# Reading an antibody interface with toxin ParE1

The target is toxin ParE1 from Eubacteriales: MRKPKYKLELLTPAQRELEEIALVHMELVGVESARKITDRIYNALDHLRSHPNMGIACIDKMLRSESYRMLICGHYLCFYRLLGETIFVYHIVDGRANYTRLLADLPMQGESND

The starting binder is an antibody Fv: VH: QVQLQESGPGLVKPSETLSLTCTVSGFFISDNDMHWVRQAPGKGLEWLGVIDFVGDTKYNTPFTSRLTISVDTSKNQFSLKLSSVTAADTAVYYCARELLGPFDHWGQGTLVTVSS VL: EIVLTQSPDFQSVTPKEKVTITCRASQSISDNLHWYQQKPDQSPKLLIKHASELESGIPSRFSGSGSGTDFTLTINSLEAEDAATYYCQQSYGYPTTFGQGTKLEIK

Predicted structure:
């Protein structure tokens, strides 16, 4: 019997970003598109509970030293790391946009997520 | 290893429908945004459209009434249909995978000639 | 629609010299500009992504720079195998668009 080894938690910025993505899809395409996109992103993130290293390591040395990783889901990026037994998702962004600003605010050693 | 391969008839009669399939290996199309691009002989690259990882499509404006892009995830294939073709649709047709903006892998291309 | 204008359309270049190709966008596209090489009878090949990131396996004589509206592809010390047509592409918005191409030939 296979069970997920880790818990998954979307932090408040990631929750809001996913809601914004869903809203854009709903307004431009329709309710079914919004449901499909949120389901696909959540399903991709859920796989991290069994495979926490399936994302790619960040290129930035500071982020990599803090164990940040990126999960690619279509053209969206999910920034996460494993702390203890919980996978924390910090941001869900359009990977084609300039997301570097959001990475500057990621918590580092000893910082809390404000 | 990532591979994309276009297939379909090389000759299509005017007013008929051009139909192509891209077969993919080394990755799942259901995890990626997939594109069609064409190039008329001696001309530049022209983007036709995309089918995204959840199955939604966007088409370049000149093609919105004639173009359909679809996916068969069980076969790891996606397809292009272009209706009511004319000689202006003669081109090499490419399928391509997007990775966060750029197209990092392309098929080899297939020439489609529209001729009586 | 975002228009990309390349310059020059054509250039004949002596081996081992530096080549510069420009791409200008009709509006700011941040760093969402990518460069491709296409040799005769071949599919395009990604060279540079996001204005300045060299794609894996591409020789270091290729480099890219720019942001906003003005972008440059540079080939330091041109080699005979670099004779090709070069395209820029923007992924800032749909429809994604390509420049008209720059053909390089070796003298």
């Amino acid at each position: 019997m296979r069970k997920p080894k880790y818990k998954l938690e979307l932090l408040t910025p990631a929750q809001r970003e996913l809601e914004e993505i869903a809203l854009v899809h709903m307004e431009l395409v329709g309710v079914e598109s919004a449901r499909k996109i949120t389901d696909r992103i959540y399903n991709a993130l859920d796989h991290l509970r069994s495979h926490p290293n399936m994302g790619i390591a960040c290129i930035d040395k500071m982020l990599r030293s803090e164990s940040y990783r990126m999960l690619i889901c279509g053209h969206y990026l999910c920034f996460y790391r494993l702390l203890g037994e919980t996978i924390f998702v910090y941001h869900i962004v359009d990977g084609r946009a300039n997301y570097t600003r959001l990475l500057a605010d990621l918590p580092m050693q000893g910082e809390s997520n404000d | 290893q990532v591979q994309l391969q276009e297939s379909g008839p090389g000759l299509v009669k005017p007013s008929e429908t051009l139909s192509l399939t891209c077969t993919v290996s080394g990755f799942f199309i259901s995890d990626n945004d997939m594109h069609w691009v064409r190039q008329a002989p001696g001309k530049g690259l022209e983007w036709l459209g995309v089918i995204d990882f959840v199955g939604d499509t966007k088409y370049n404006t000149p093609f919105t009434s004639r173009l359909t892009i679809s996916v068969d995830t069980s076969k790891n294939q996606f397809s292009l249909k272009l209706s009511s073709v004319t000689a202006a649709d003669t081109a090499v047709y490419y399928c391509a995978r997007e990775l966060l903006g750029p197209f990092d892998h392309w098929g080899q291309g297939t020439l489609v000639t529209v001729s009586s | 629609e975002i228009v990309l204008t390349q310059s020059p359309d054509f250039q004949s270049v002596t081996p081992k010299e530096k080549v510069t190709i420009t791409c200008r966008a009709s509006q700011s596209i941040s760093d969402n500009l990518h460069w491709y090489q296409q040799k005769p009878d071949q599919s395009p090949k990604l060279l540079i992504k996001h204005a300045s990131e060299l794609e894996s396996g591409i020789p270091s004589r290729f480099s890219g720079s720019g942001s906003g509206t003005d972008f440059t592809l540079t080939i330091n010390s041109l080699e005979a195998e670099d004779a090709a047509t070069y395209y820029c592409q923007q992924s800032y918005g749909y429809p994604t668009t390509f420049g008209q191409g720059t053909k390089l030939e070796i003298k």

The site combines helical target residues (H25, V29, S33, K36, I37, R40), a stretch of strand and loop (C73 to L77), and a loop running from G95 to N98. Binder residues are always marked heavy or light, and unmarked residues belong to the target. Numbering is sequential along each chain and follows no antibody scheme.

All structures and outcomes here come from computational models of the complex, with nothing measured. Each candidate is made from, and compared with, the working design, meaning the best one so far.

## Heavy D33R

Q: What happens when aspartate becomes arginine at this CDR-H1 position?

A: The substitution is expected to reduce affinity sharply. Heavy D33 rests against H75 and hydrogen-bonds to it, whereas the arginine candidate has no reliable placement on the target. A long, positive side chain probably suits this spot less well than a short hydrogen-bond acceptor.

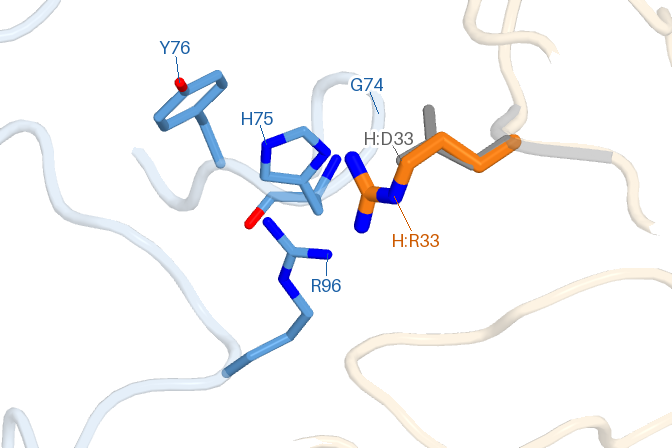
Heavy D33R is overlaid on the working design's pose, with the old side chain gray, the new one orange, and target G74, H75, Y76 and R96 blue. Throughout, dashed lines are the polar contacts of just the one model drawn; the discussion ignores those that don't recur across predictions.

## Heavy F53S

Q: How does serine fare in place of this CDR-H2 phenylalanine?

A: The calculation strongly disfavors it. Heavy F53 nestles among I37, R40, C73, G74 and Y76, and its backbone hydrogen-bonds to R40. With serine, the binding mode is uncertain, plausibly because a small polar group cannot fill the space between helix and strand.

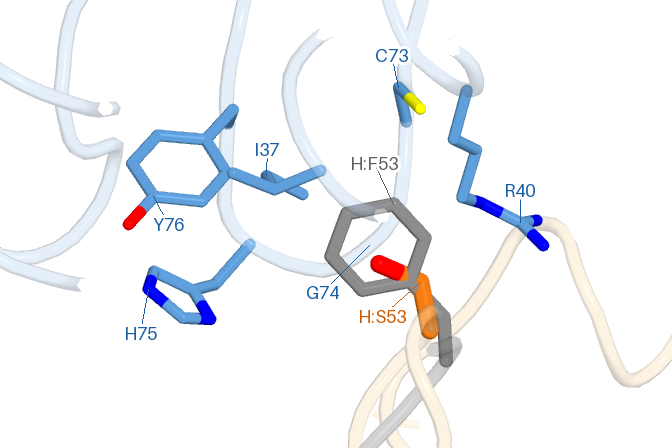
Heavy F53S is shown with target I37, R40 and C73 to Y76.

## Heavy D56Y

Q: What does an aspartate-to-tyrosine substitution do farther along CDR-H2?

A: A large reduction in affinity is expected. Heavy D56 forms a hydrogen bond with S33 and a salt bridge with K36. The tyrosine candidate yields no trustworthy complex, which may reflect the lost charge, the added bulk or both.

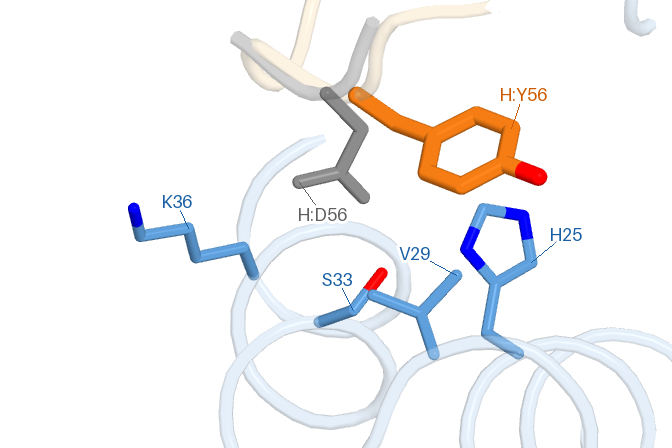
Heavy D56Y appears beside target H25, V29, S33 and K36.

## Light N32H

Q: How does histidine compare with asparagine in CDR-L1?

A: It is disfavored by the calculation. Light N32 hydrogen-bonds to the backbone of R96, while the histidine's contacts cannot be modelled with confidence. Its larger ring may be hard to accommodate beside the target loop.

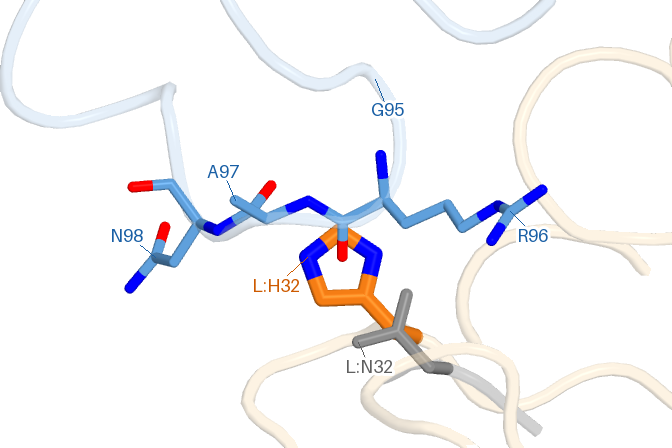
Light N32H is drawn with target G95, R96, A97 and N98.

## Heavy S30D + heavy K58H

Q: What follows from placing aspartate in CDR-H1 and histidine in CDR-H2?

A: The pair is expected to enhance affinity, and both enter the working design. Heavy D30 keeps the serine's backbone hydrogen bond to R40. Heavy H58 grazes V29, where the lysine had no persistent contact, and heavy F53 now also meets H75.

Both substitutions make the binder less positive, which may suit a site bearing K36, R40 and R96. Their separate contributions are unknown.

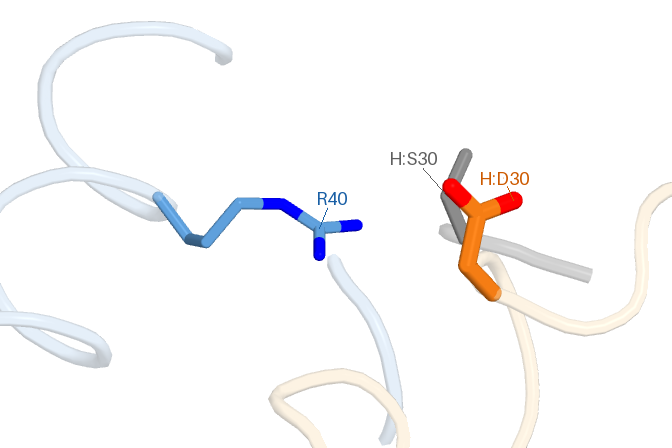
Heavy S30D is shown next to target R40.

## Light T96F

Q: What is the effect of exchanging threonine for phenylalanine in CDR-L3?

A: The calculation favors it, so it is carried forward. Light T96 makes no lasting contact, but light F96 lies against target R96. That arginine also gains a salt bridge with heavy D33 and packing from light Y94, while heavy F53 loses its contact with H75. The new ring probably helps enclose the arginine near its acidic partners.

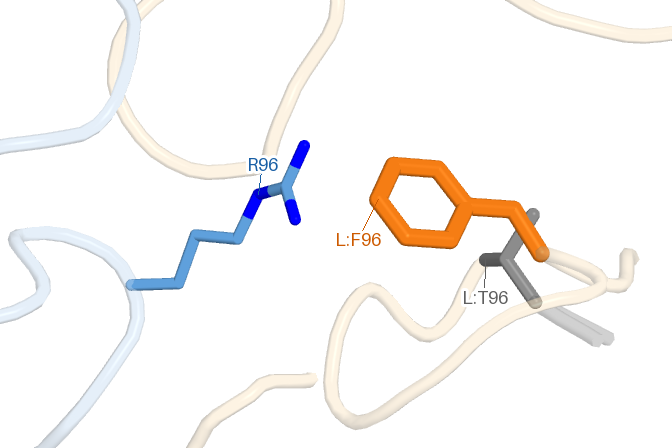
Light T96F is shown with target R96.

## Light D31I + light Y94N

Q: How do isoleucine in CDR-L1 and asparagine in CDR-L3 fare together?

A: They are expected to reduce affinity and are not kept. Light D31 brushes N98, and light Y94 both hydrogen-bonds to R96 and leans on it. Neither replacement holds a consistent target contact. Losing the tyrosine seems the likelier cost, but this candidate does not separate the two.

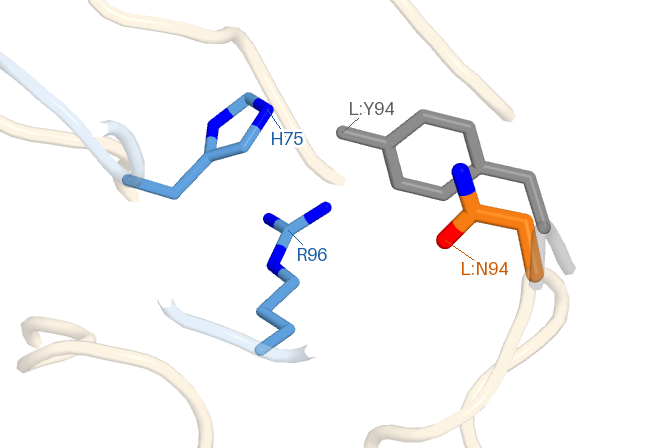
Light Y94N appears with target H75 and R96.

## Heavy D33I

Q: What if this CDR-H1 aspartate becomes isoleucine?

A: Predicted affinity falls steeply. Heavy D33 now engages both H75 and R96, and the isoleucine candidate finds no dependable binding mode. A hydrocarbon side chain can supply neither the hydrogen bond nor the salt bridge. Taken with heavy D33R, this suggests a preference for a short acidic residue.

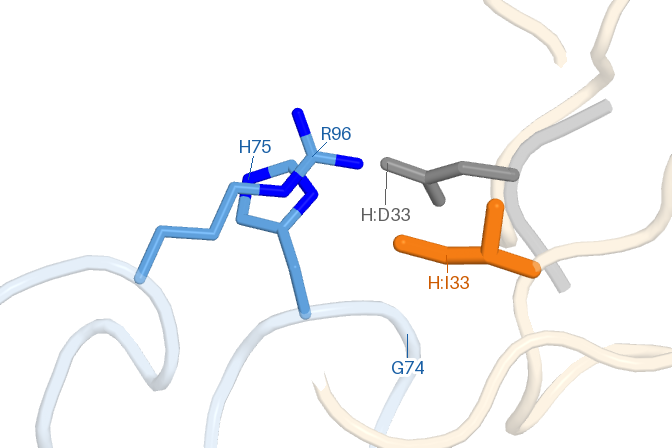
Heavy D33I is drawn among target G74, H75 and R96.

## Heavy D33R + heavy L100I

Q: What happens when arginine in CDR-H1 accompanies isoleucine in CDR-H3?

A: The combination is heavily disfavored by the calculation. In the working design, heavy D33 links H75 and R96, while heavy L100 sits against H75, L77 and G95. The candidate's placement is too uncertain to read new contacts. Heavy D33R is strongly disfavored alone in the starting design and could explain the result, so little can be inferred about heavy L100I.

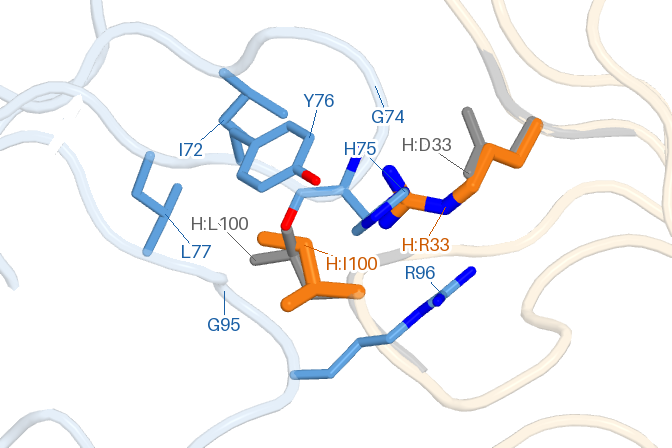
Heavy D33R + heavy L100I is overlaid on the working design's pose near target I72, H75, L77, G95 and R96.

## Heavy F53E

Q: How does glutamate compare with the CDR-H2 phenylalanine?

A: It is expected to reduce affinity greatly. The ring of heavy F53 spans I37, R40, C73, G74 and Y76, and no convincing complex emerges with glutamate. Although R40 is positive, burying a charge in this partly nonpolar patch is probably costly. As with serine, the broad hydrophobic surface is gone.

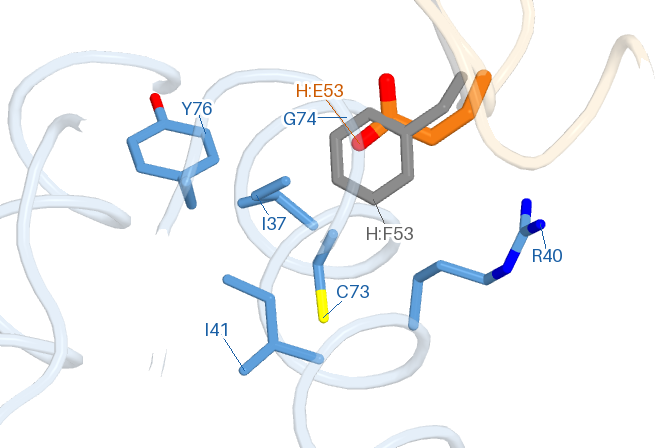
Heavy F53E is superimposed on the working design's pose with target I37, R40, I41, C73, G74 and Y76.

## Heavy V54I

Q: What does enlarging valine to isoleucine do in CDR-H2?

A: Enhanced affinity is expected, and the working design adopts the substitution. Both residues fit against K36, I37 and R40 and make a backbone hydrogen bond to K36. Elsewhere, heavy F53 regains H75 and heavy D56 meets V29, while light Y94 loses its packing against R96. The extra carbon may give a snugger fit on the helix, though its unchanged partners leave the cause open.

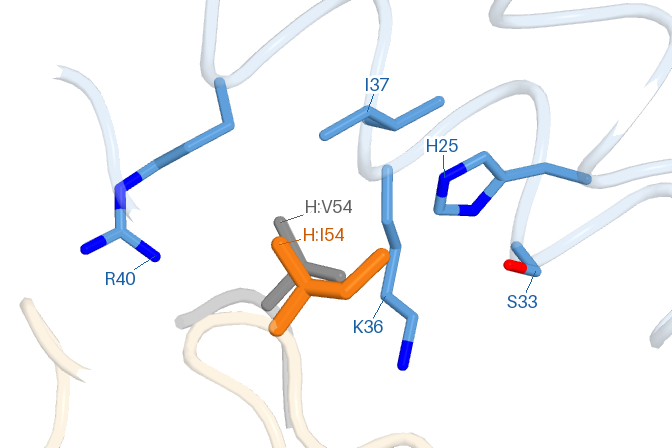
Heavy V54I is shown with target H25, S33, K36, I37 and R40.

## Light N32L + light Y94I

Q: What comes of aliphatic substitutions in both CDR-L1 and CDR-L3?

A: The calculation disfavors them by a wide margin. Light L32 trades the asparagine's hydrogen bond to the R96 backbone for packing against R96 and A97. Light I94 loses the tyrosine's hydrogen bond to R96 with no stable contact in return, and light D31 no longer rests on N98. The new nonpolar contacts apparently fail to offset these losses, but neither substitution can be blamed alone.

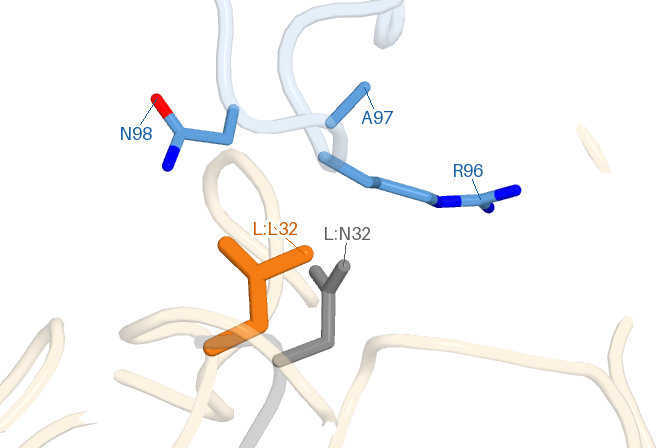
Light N32L appears beside target R96, A97 and N98.

## Heavy H58M + heavy G101E

Q: How does the design respond to methionine in CDR-H2 and glutamate in CDR-H3?

A: Affinity is expected to drop substantially. Heavy H58 only skims V29, and heavy G101 only skims R96. The candidate cannot be placed reliably, and those faint contacts do not explain so large an effect. One possibility is that the glycine position has no room for a side chain.

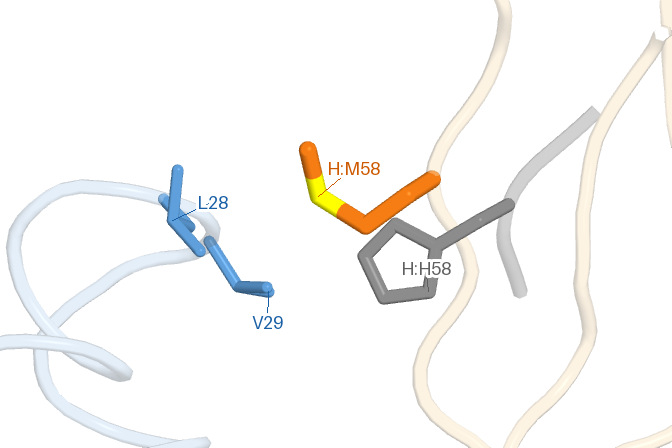
Heavy H58M is drawn with target L28 and V29.

## Light N32A

Q: What if the CDR-L1 asparagine is shortened to alanine?

A: Predicted affinity is essentially unchanged, and the working design keeps asparagine. The hydrogen bond to the R96 backbone gives way to a glancing contact. The model also loses the heavy D56 salt bridge to K36 and the packing of light F96 against R96, so the contacts do not explain the neutral result. The asparagine's hydrogen bond appears dispensable, which fits bulk being the problem in light N32H.

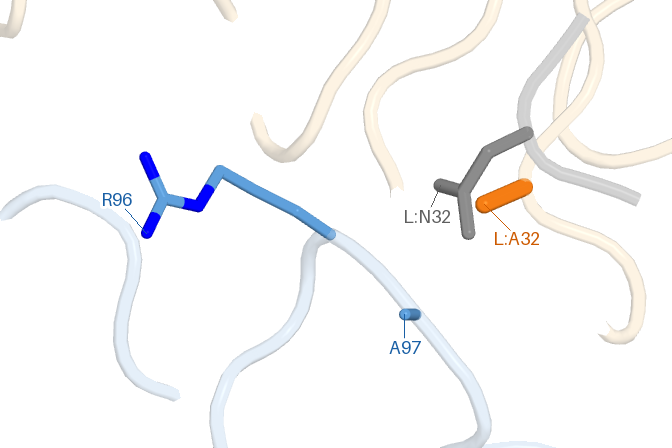
Light N32A is shown with target R96 and A97.

## Heavy D52H

Q: What is the result of replacing this CDR-H2 aspartate with histidine?

A: The candidate is strongly disfavored by the calculation. Heavy D52 has no regular partner on the target, yet histidine leaves the complex poorly defined. Direct contacts offer no explanation. The aspartate may support the loop carrying heavy F53 and heavy I54, or add useful negative charge.

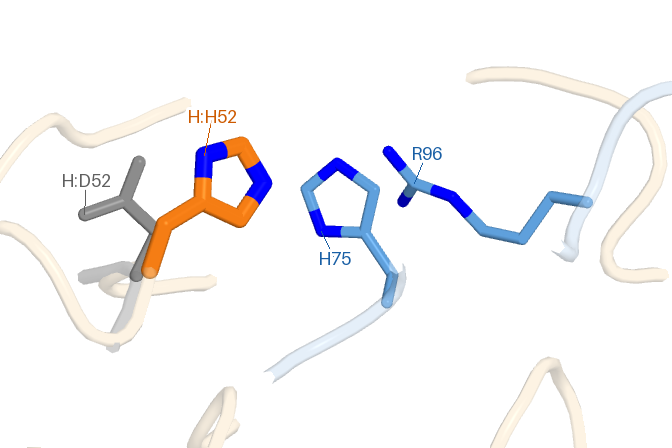
Heavy D52H appears with target H75 and R96.

## Heavy D31Q

Q: How does glutamine fare in place of this CDR-H1 aspartate?

A: It is expected to reduce affinity and is set aside. Heavy D31 forms a salt bridge with R40, whereas glutamine merely brushes R40 and G74. Light Y94 regains packing against R96, but heavy F53 loses H75 and heavy D56 loses its salt bridge to K36. A neutral amide seems a poor substitute for a charge facing R40.

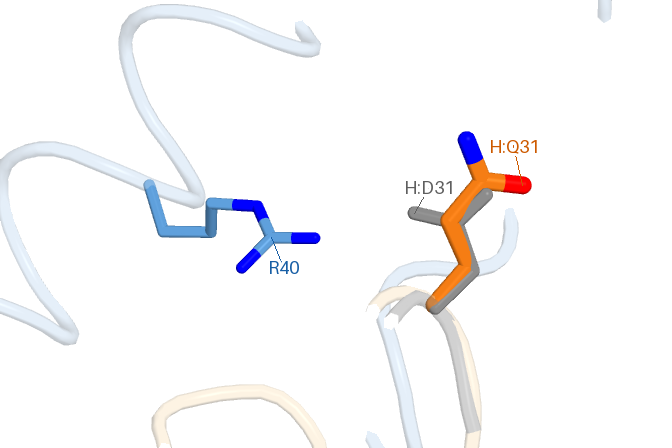
Heavy D31Q is drawn next to target R40.

## Heavy S30D + heavy V54I + heavy K58H + light T96F

The best design overall carries these four substitutions. The calculation favors it strongly over the start and models its interface with confidence.

Its sequence is: VH: QVQLQESGPGLVKPSETLSLTCTVSGFFIDDNDMHWVRQAPGKGLEWLGVIDFIGDTHYNTPFTSRLTISVDTSKNQFSLKLSSVTAADTAVYYCARELLGPFDHWGQGTLVTVSS VL: EIVLTQSPDFQSVTPKEKVTITCRASQSISDNLHWYQQKPDQSPKLLIKHASELESGIPSRFSGSGSGTDFTLTINSLEAEDAATYYCQQSYGYPFTFGQGTKLEIK

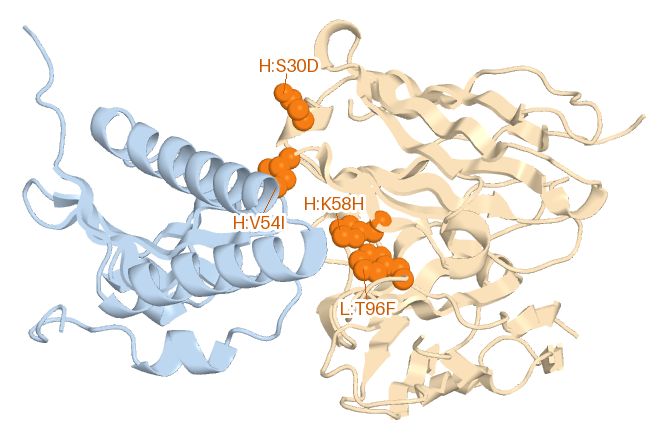
The whole final complex shows the target in pale blue, the binder in pale orange, and side chains that differ from the start as orange spheres.

## What ParE1 wants from a binder

The predictions favor acidic side chains facing the target's basic ones: heavy D31 at R40, heavy D56 at K36, and heavy D33 at H75 and R96. Heavy E98 also pairs with R96, though it is never varied.

Between helix and strand, they favor the aromatic ring of heavy F53, with isoleucine preferred to valine at neighboring heavy 54. Heavy L100 supplies nonpolar contact near L77. Around R96, phenylalanine is favored at light 96, and light Y94 seems worth keeping, although it is only changed in pairs. Heavy D30 and heavy H58 are supported as a pair, and light 32 accepts asparagine or alanine.

The predictions argue against removing the aspartates at heavy 31, 33, 52 or 56, putting a small polar or acidic residue at heavy 53, or placing histidine at light 32. They also urge caution at positions with little direct contact, where a substitution can still unsettle the whole modelled complex.